# Designing a minibinder for a DNA methyltransferase

The target is a bacterial methylated-DNA--[protein]-cysteine S-methyltransferase.

Target sequence: MNFKEKVIKIVKAIPKGKVLSYGQVASLAGFPRGARHVGGVLMTESEKFKLPWHRVINAQGGLSTYRLGFASLQKRKLQKEGLKFNQKEKIKLKEYTWEPSASFLTKIGFSDEEALKELERQNT

Starting binder: MEIDFSKLTDSERFAFDMLQASEHLGELDGEEPMSKEERRKFLRRIKKKFEKEGDTIMVKLIEILLKQ

The predicted pose of the binder on its target:
């Protein structure tokens, strides 16, 4: 399974009411410094695969696309799912970040050792 | 002919917004912003993908960005 296929699987699996950052998706897909490539996959594949692109945010808990005058679309979709934005238009990542199960990690190609390391990382 | 932005799907609006801010995509990696030439190369790569999908609206929008 290639990087694009992993990104699609990961993003499609983000539960309603949860988020990941672009960097977190990239790391889970096996390319930790590939956040811009995650952005590229979401741009081109979201319509076809009906991806919940609104659940992918920047590393500061904010909307990466809000600068362009329709940032309210992503915010509104997340608010409908129960996320709360603070006065700086940020969410609390520790409250809303999805923590994939070991079963899911194995499904996207993690070895048992890799999955354990990822679960330990989620708890730090 | 002018492009009617109100006709874009939610996903297309998202994609266009990210493309307009594409110089900042490197910041997602903790990298420097893309140079003008790197951004243009990225835009051409994404344009090619939309051409293959037959999404003529997104292709035209990207062509506008490439003129800026």
């Amino acid at each position: 399974m290639n990087f694009k296929e992993k990104v699609i699987k990961i993003v499609k699996a983000i539960p309603k009411g949860k988020v990941l950052s672009y960097g977190q998706v990239a790391s889970l897909a096996g390319f930790p410094r590939g956040a811009r490539h995650v952005g590229g996959v979401l741009m081109t594949e979201s319509e076809k695969f009906k991806l919940p692109w609104h659940r992918v945010i920047n590393a500061q808990g904010g909307l990466s696309t809000y600068r362009l005058g329709f940032a309210s679309l992503q915010k509104r979709k997340l608010q409908k799912e129960g996320l709360k934005f603070n006065q700086k238009e940020k969410i609390k990542l520790k409250e809303y970040t999805w923590e994939p199960s070991a079963s899911f990690l194995t499904k996207i190609g993690f070895s048992d050792e890799e999955a354990l390391k990822e679960l330990e990382r989620q708890n730090t | 002919m002018e492009i009617d932005f109100s006709k874009l799907t939610d996903s297309e609006r998202f994609a266009f917004d990210m493309l307009q801010a594409s110089e900042h995509l490197g910041e997602l990696d903790g990298e420097e912003p893309m140079s003008k030439e790197e951004r243009r190369k990225f835009l051409r790569r994404i344009k090619k993908k939309f051409e293959k999908e037959g999404d003529t609206i997104m292709v035209k929008l990207i062509e506008i960005l490439l003129k800026q």

All structures and binding effects here are computed predictions; none are measured.

## The binder's helices

Trial 1. Would the D17G/K49D variant be preferred over the starting design for engaging the target?

Prediction: No; neither binds better. In the binder's first helix, Asp17 rests against the target's Thr65, Leu68 and Phe70, whereas glycine only grazes the latter two. In the second helix, Asp49 meets target Thr44 as lysine did. The starting design stays.

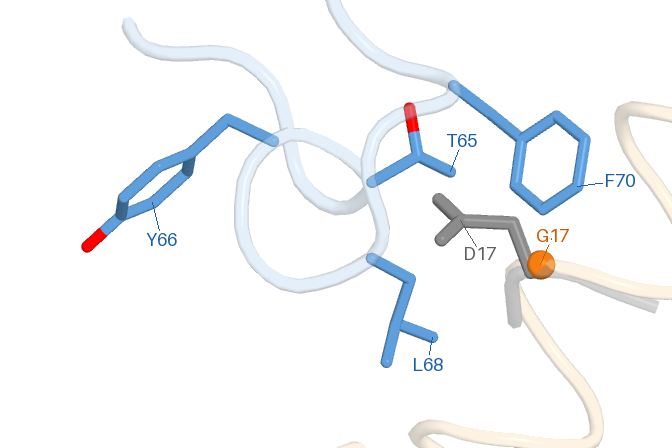
D17G beside target Thr65, Leu68 and Phe70, with the old side chain gray, the new one orange and target residues blue. In every panel, a dashed line is a polar contact in that particular model; a bond that most other predictions lack is treated as absent in the text.

Trial 2. Does D17A/D55E sacrifice binding strength?

Prediction: No, strength improves, and both mutations are kept. Ala17 sits against target Phe70, and a methyl group may suit this oily patch better than a carboxylate. Alanine also favors a helix, unlike glycine. Binder loop position 55 has no steady contact before or after, though its contribution cannot be excluded.

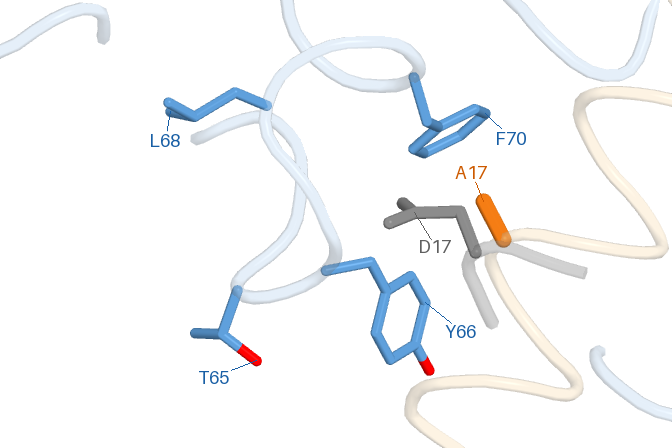
D17A near target Thr65, Leu68 and Phe70.

Trial 3. Does the E12Q/E53H variant bind more tightly than the best design so far?

Prediction: Yes, it binds more tightly, and both mutations carry forward. Binder Glu12 lay near target Glu47, and neutral Gln12 packs against it. Binder Glu53 paired with target Lys48 but also neighbored Glu45. His53 lies against Lys48 and hydrogen-bonds to Glu45 and the Thr44 backbone. Relief of charge repulsion plausibly outweighs the lost salt bridge.

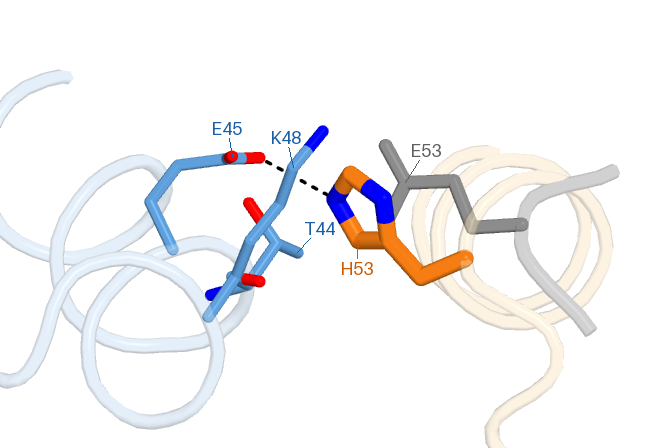
E53H among target Thr44, Glu45 and Lys48.

## Helix 1 and the connecting loop

Trial 4. Is the effect of F14W/D29N on affinity enhancing, neutral or detrimental?

Prediction: Detrimental, so the pair is dropped. Binder Phe14 nestles among target Leu42, Trp53 and Thr65. Tryptophan trades Thr65 for Met43 and a hydrogen bond to Ser64. In the loop, Asn29 loses aspartate's salt bridge to target Arg36 and its hydrogen bonds to the Ala35 and Arg36 backbone. Either the bulkier ring or the lost polar grip could be responsible.

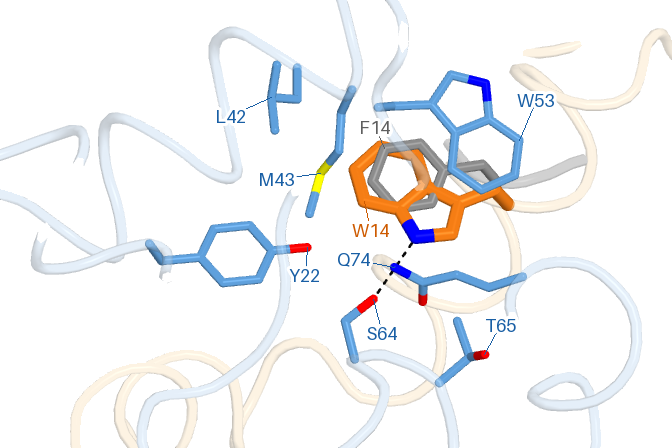
F14W with target Leu42, Met43, Trp53, Ser64 and Thr65.

Trial 5. Would R13K/F14P be preferred over the best design so far?

Prediction: No, the existing design binds far better and stays. Lys13 leans on target Phe70 just as arginine did, but Pro14 retains only Trp53, leaving Leu42 and Thr65. Proline is the likelier culprit, since it removes the aromatic ring and lacks the backbone NH that a helix uses.

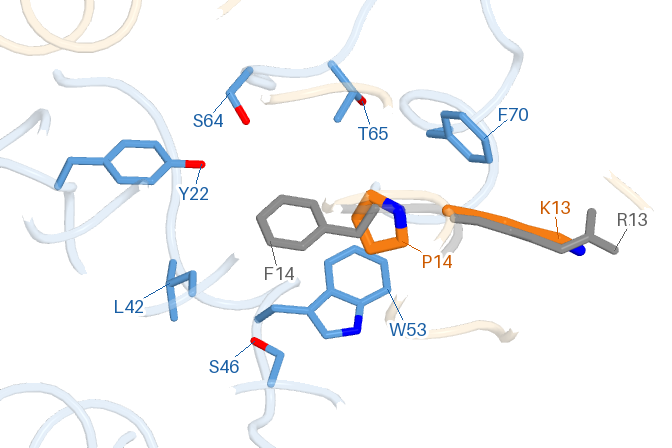
F14P and R13K near target Leu42, Trp53, Thr65 and Phe70.

Trial 6. Does L28F/E31R sacrifice binding strength?

Prediction: No, strength is preserved, but without a gain neither mutation is kept. Phe28 covers the same target residues as leucine: Tyr22, Ala35 and Arg36. Arg31 replaces a salt bridge to target Arg36 with packing between like charges. The contacts do not explain why this reversal is tolerated.

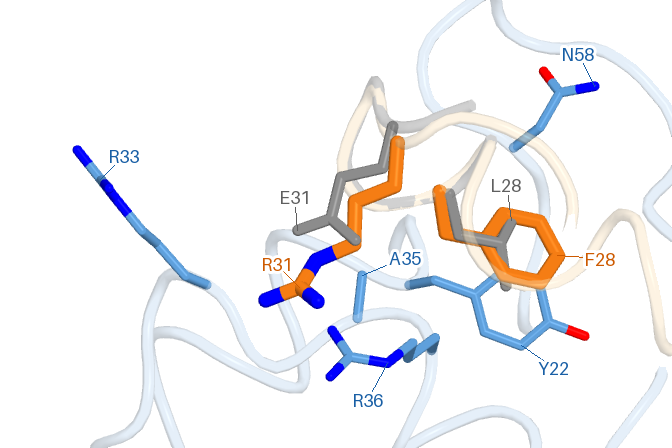
L28F and E31R beside target Tyr22, Ala35 and Arg36.

Trial 7. Does F14G/E27L bind more tightly than the best design so far?

Prediction: No; binding is weaker, and the pair is discarded. Gly14 hardly reaches target Trp53, and Leu27 gives up glutamate's salt bridge to target Arg67. The binder shifts, and its Met18 moves against Leu42 and Trp53, apparently a poor substitute for the missing ring.

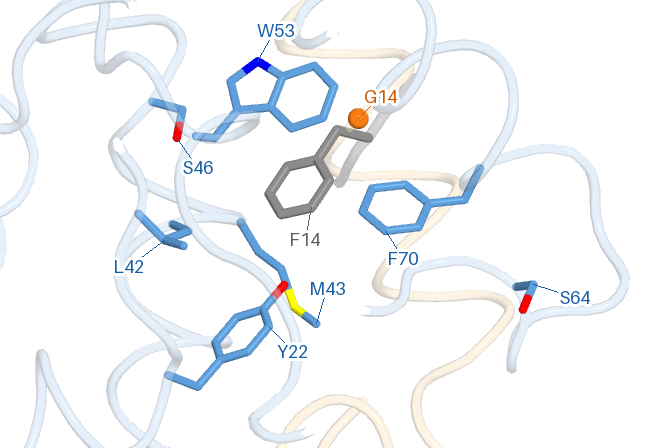
F14G near target Leu42, Met43 and Trp53.

Trial 8. How does A17P/E27Q affect affinity: is it enhancing, neutral or detrimental?

Prediction: Detrimental, and neither mutation is kept. Pro17 touches target Leu68 and Phe70 as alanine does in this design, but may strain the helix. Gln27 loses the salt bridge to target Arg67 and finds no lasting partner. Either could account for the decline.

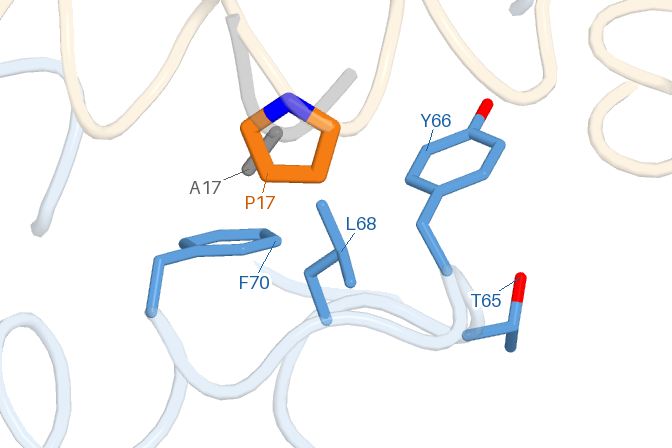
A17P beside target Leu68 and Phe70.

## The loop and its surroundings

Trial 9. Would L28E/K49G be preferred over the best design so far?

Prediction: Yes, it binds better and becomes the best design so far. Binder residue 28 leaves target Tyr22, Ala35 and Arg36 to lie against Asn58 and Gln60 and form a salt bridge with Arg67. Gly49 nearly loses touch with target Thr44. An acid suits the loop's new, polar surroundings, though the two mutations share the credit.

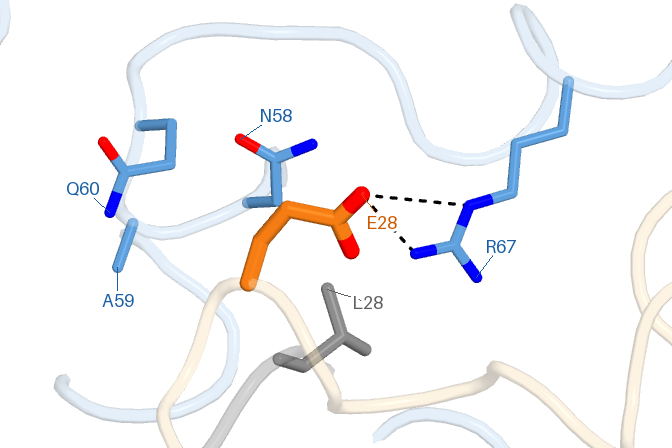
L28E near target Asn58, Gln60 and Arg67, with the old binder laid onto the new pose.

Trial 10. Does L25V/E28Y sacrifice binding strength?

Prediction: No, strength is preserved, and the design stays as it is. Val25 keeps leucine's packing and backbone hydrogen bond with target Arg36. Tyr28 still lies against Asn58 and Gln60 but loses the Arg67 salt bridge, while binder Asp29 gains a hydrogen bond to the target's Tyr22 backbone. That salt bridge therefore seems replaceable.

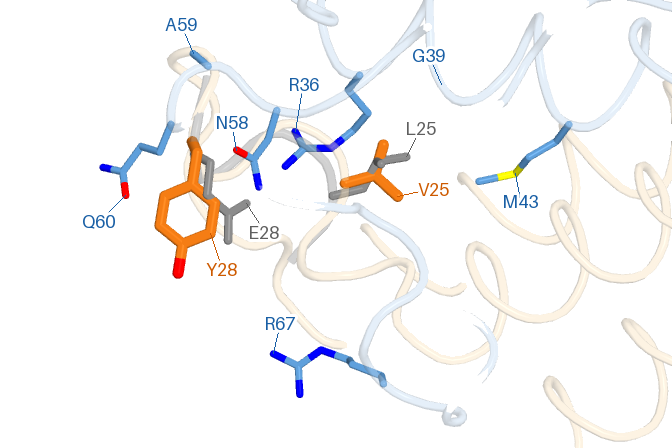
E28Y and L25V with target Arg36, Asn58, Gln60 and Arg67.

Trial 11. Does F5L/M34L bind more tightly than the best design so far?

Prediction: Yes, it binds more tightly, and both mutations are retained. Binder position 5 has no steady target contact either way, and Leu34 rests on target Arg36 as methionine did. Elsewhere, binder Arg13 and Phe14 gain contact with Phe70, and Leu25 with Gly39. The benefit may be indirect, since contacts at the mutated sites do not explain it.

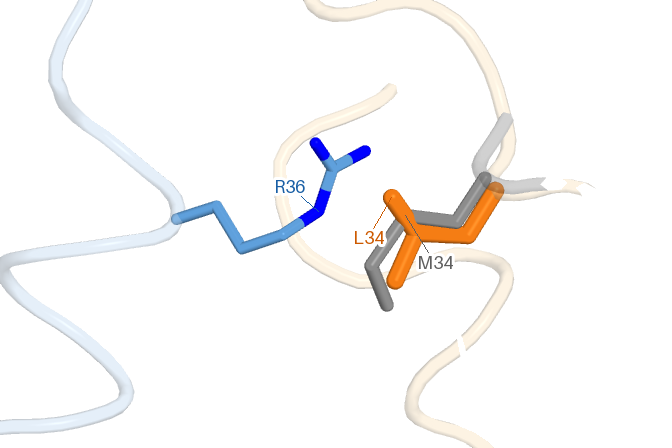
M34L beside target Arg36.

Trial 12. Is Q12I/Q20E enhancing, neutral or detrimental for affinity?

Prediction: Detrimental, so both are dropped. Ile12 presses a nonpolar group against target Glu47, which glutamine by now only brushes, and binder Ser11 loses its hydrogen bond to that acid. Glu20 trades packing on target Leu68 for a salt bridge with Arg67. The new charge pair may not make up for the disturbance around Glu47.

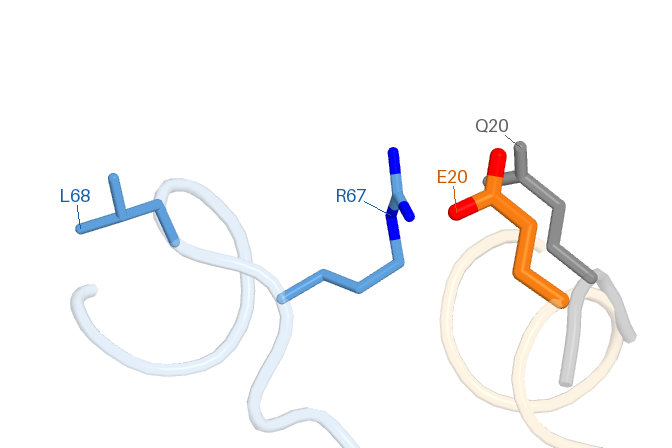
Q20E near target Arg67 and Leu68.

Trial 13. Would A15Q/D29V be preferred over the best design so far?

Prediction: No, the existing design binds far better and is retained. Binder Asp29 now hydrogen-bonds to the backbone of target Gly23 and Ala59. Valine's side chain cannot do this, and settles against Tyr22, Ala35 and Arg36. Gln15 keeps alanine's contact with target Met43 and adds a hydrogen bond to its backbone, but binder Thr9 and Ser11 lose packing nearby. A loosened loop, a crowded helix or both may be to blame.

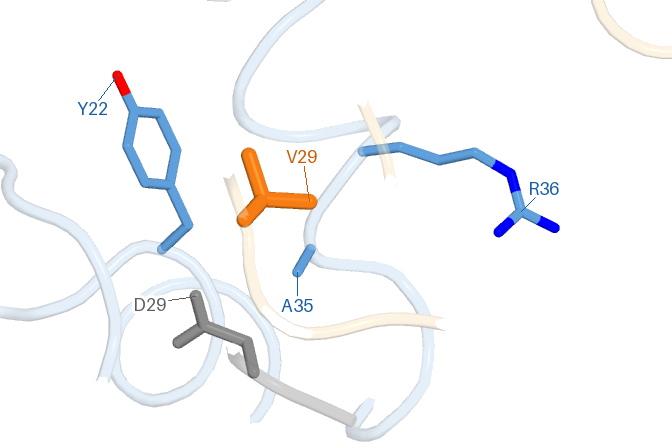
D29V near target Tyr22, Ala35 and Arg36, with the old binder laid onto the new pose.

Trial 14. Does E31D/P33A sacrifice binding strength?

Prediction: No, strength is preserved, though the pair is not adopted. The shorter Asp31 keeps packing on target Arg36 and a hydrogen bond to its backbone, but loses the salt bridge and the contact with Ala35. Binder residue 33 only skims Arg36 in either form. Again, the charge pair at position 31 looks dispensable.

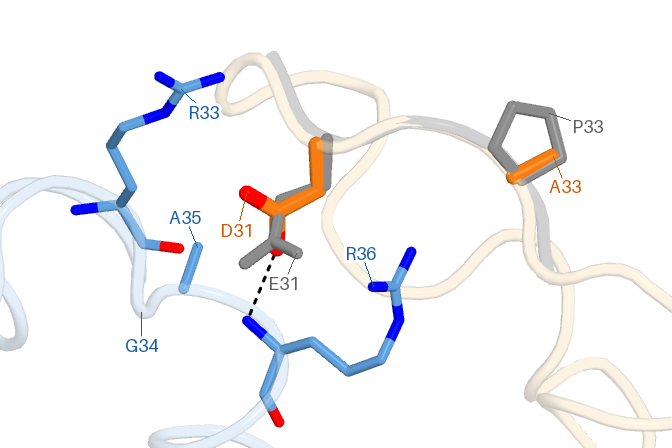
E31D and P33A beside target Ala35 and Arg36.

## Around the middle of helix 1

Trial 15. Does Q20L/K48R bind more tightly than the best design so far?

Prediction: No, binding is essentially unchanged, and neither mutation is kept. Leu20 loses glutamine's contact with target Leu68, suggesting that it contributes little. Binder position 48 has no steady partner as lysine or arginine. Binder Phe16 takes over from Phe14 against target Phe70.

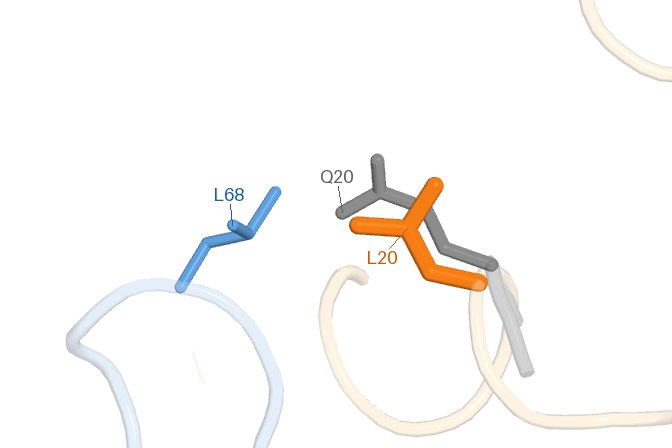
Q20L near target Leu68.

Trial 16. Is the effect of M18A/E28Q on affinity enhancing, neutral or detrimental?

Prediction: Detrimental, and the pair is set aside. Binder Met18 spans target Tyr22, Gly39 and Met43, while alanine scarcely reaches Met43. Gln28 stays against Asn58 and Gln60 without the Arg67 salt bridge. Since losing that bridge was tolerated with Tyr28, the missing methionine packing is the likelier cause.

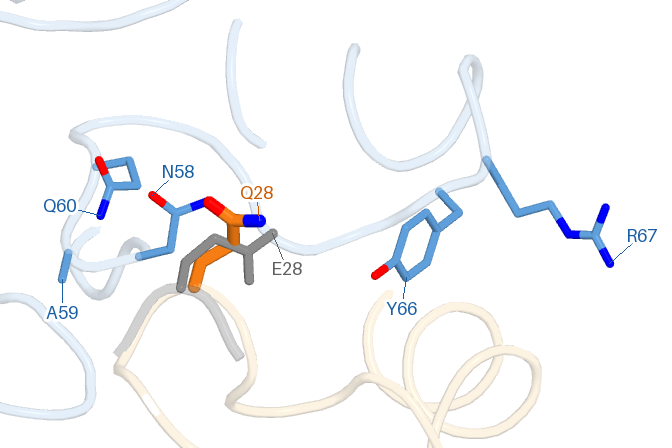
E28Q with target Asn58, Gln60 and Arg67.

Trial 17. Would M18F/E55Q be preferred over the best design so far?

Prediction: No, the existing design binds far better and stays. Phe18 keeps methionine's partners and adds target Ser64 and Thr65, but binder Phe14 loses Phe70 and Leu25 loses Gly39. Gln55 lies against target Glu47, as glutamate now does. The rigid ring may wedge the surfaces apart, although this pair does not isolate its effect.

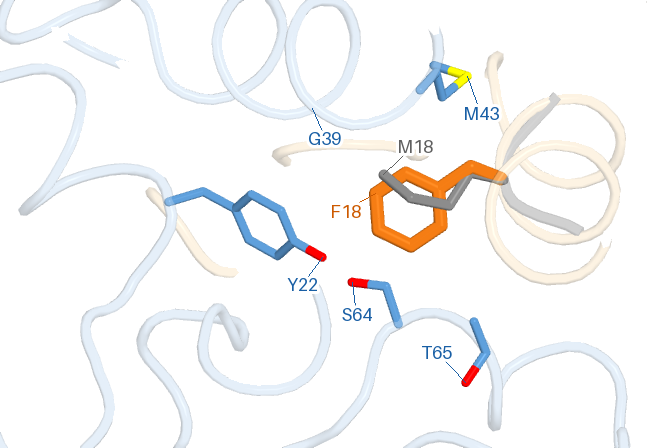
M18F among target Tyr22, Gly39, Met43, Ser64 and Thr65.

## What the target wants

The best design comes from trial 11 and carries F5L/E12Q/D17A/L28E/M34L/K49G/E53H/D55E. It is predicted to bind far better than the start, with a confidently modelled interface.

Final binder: MEIDLSKLTDSQRFAFAMLQASEHLGEEDGEEPLSKEERRKFLRRIKKGFEKHGETIMVKLIEILLKQ

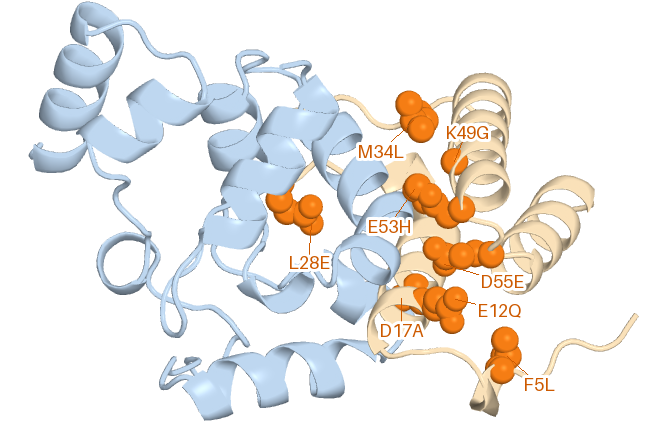
The final complex, with the target pale blue, the binder pale orange and side chains that differ from the start as orange spheres.

Because mutations came in pairs, preferences at single positions are inferences. The predictions favor a closely fitted hydrophobic core: binder Phe14 against target Leu42 and Trp53, flexible Met18 across Tyr22, Gly39 and Met43, and small alanines at 15 and 17. Binder Leu19, Phe42, Ile46 and Phe50, none of them varied, also cover target Met43.

Around that core, the predictions favor neutral polar residues at binder positions 12 and 53, near target Glu47 and Glu45. In the loop, they favor Asp29 for hydrogen bonds to the target backbone, and acids at 27 and 28 toward target Arg67, although tyrosine also serves at 28. Binder positions 25, 31 and 33 appear more forgiving.

They disfavor proline within the first helix, shrinking or enlarging the side chains at 14 and 18, and giving up Asp29. An extra contact or salt bridge is no guarantee of better predicted binding when the fit around it suffers.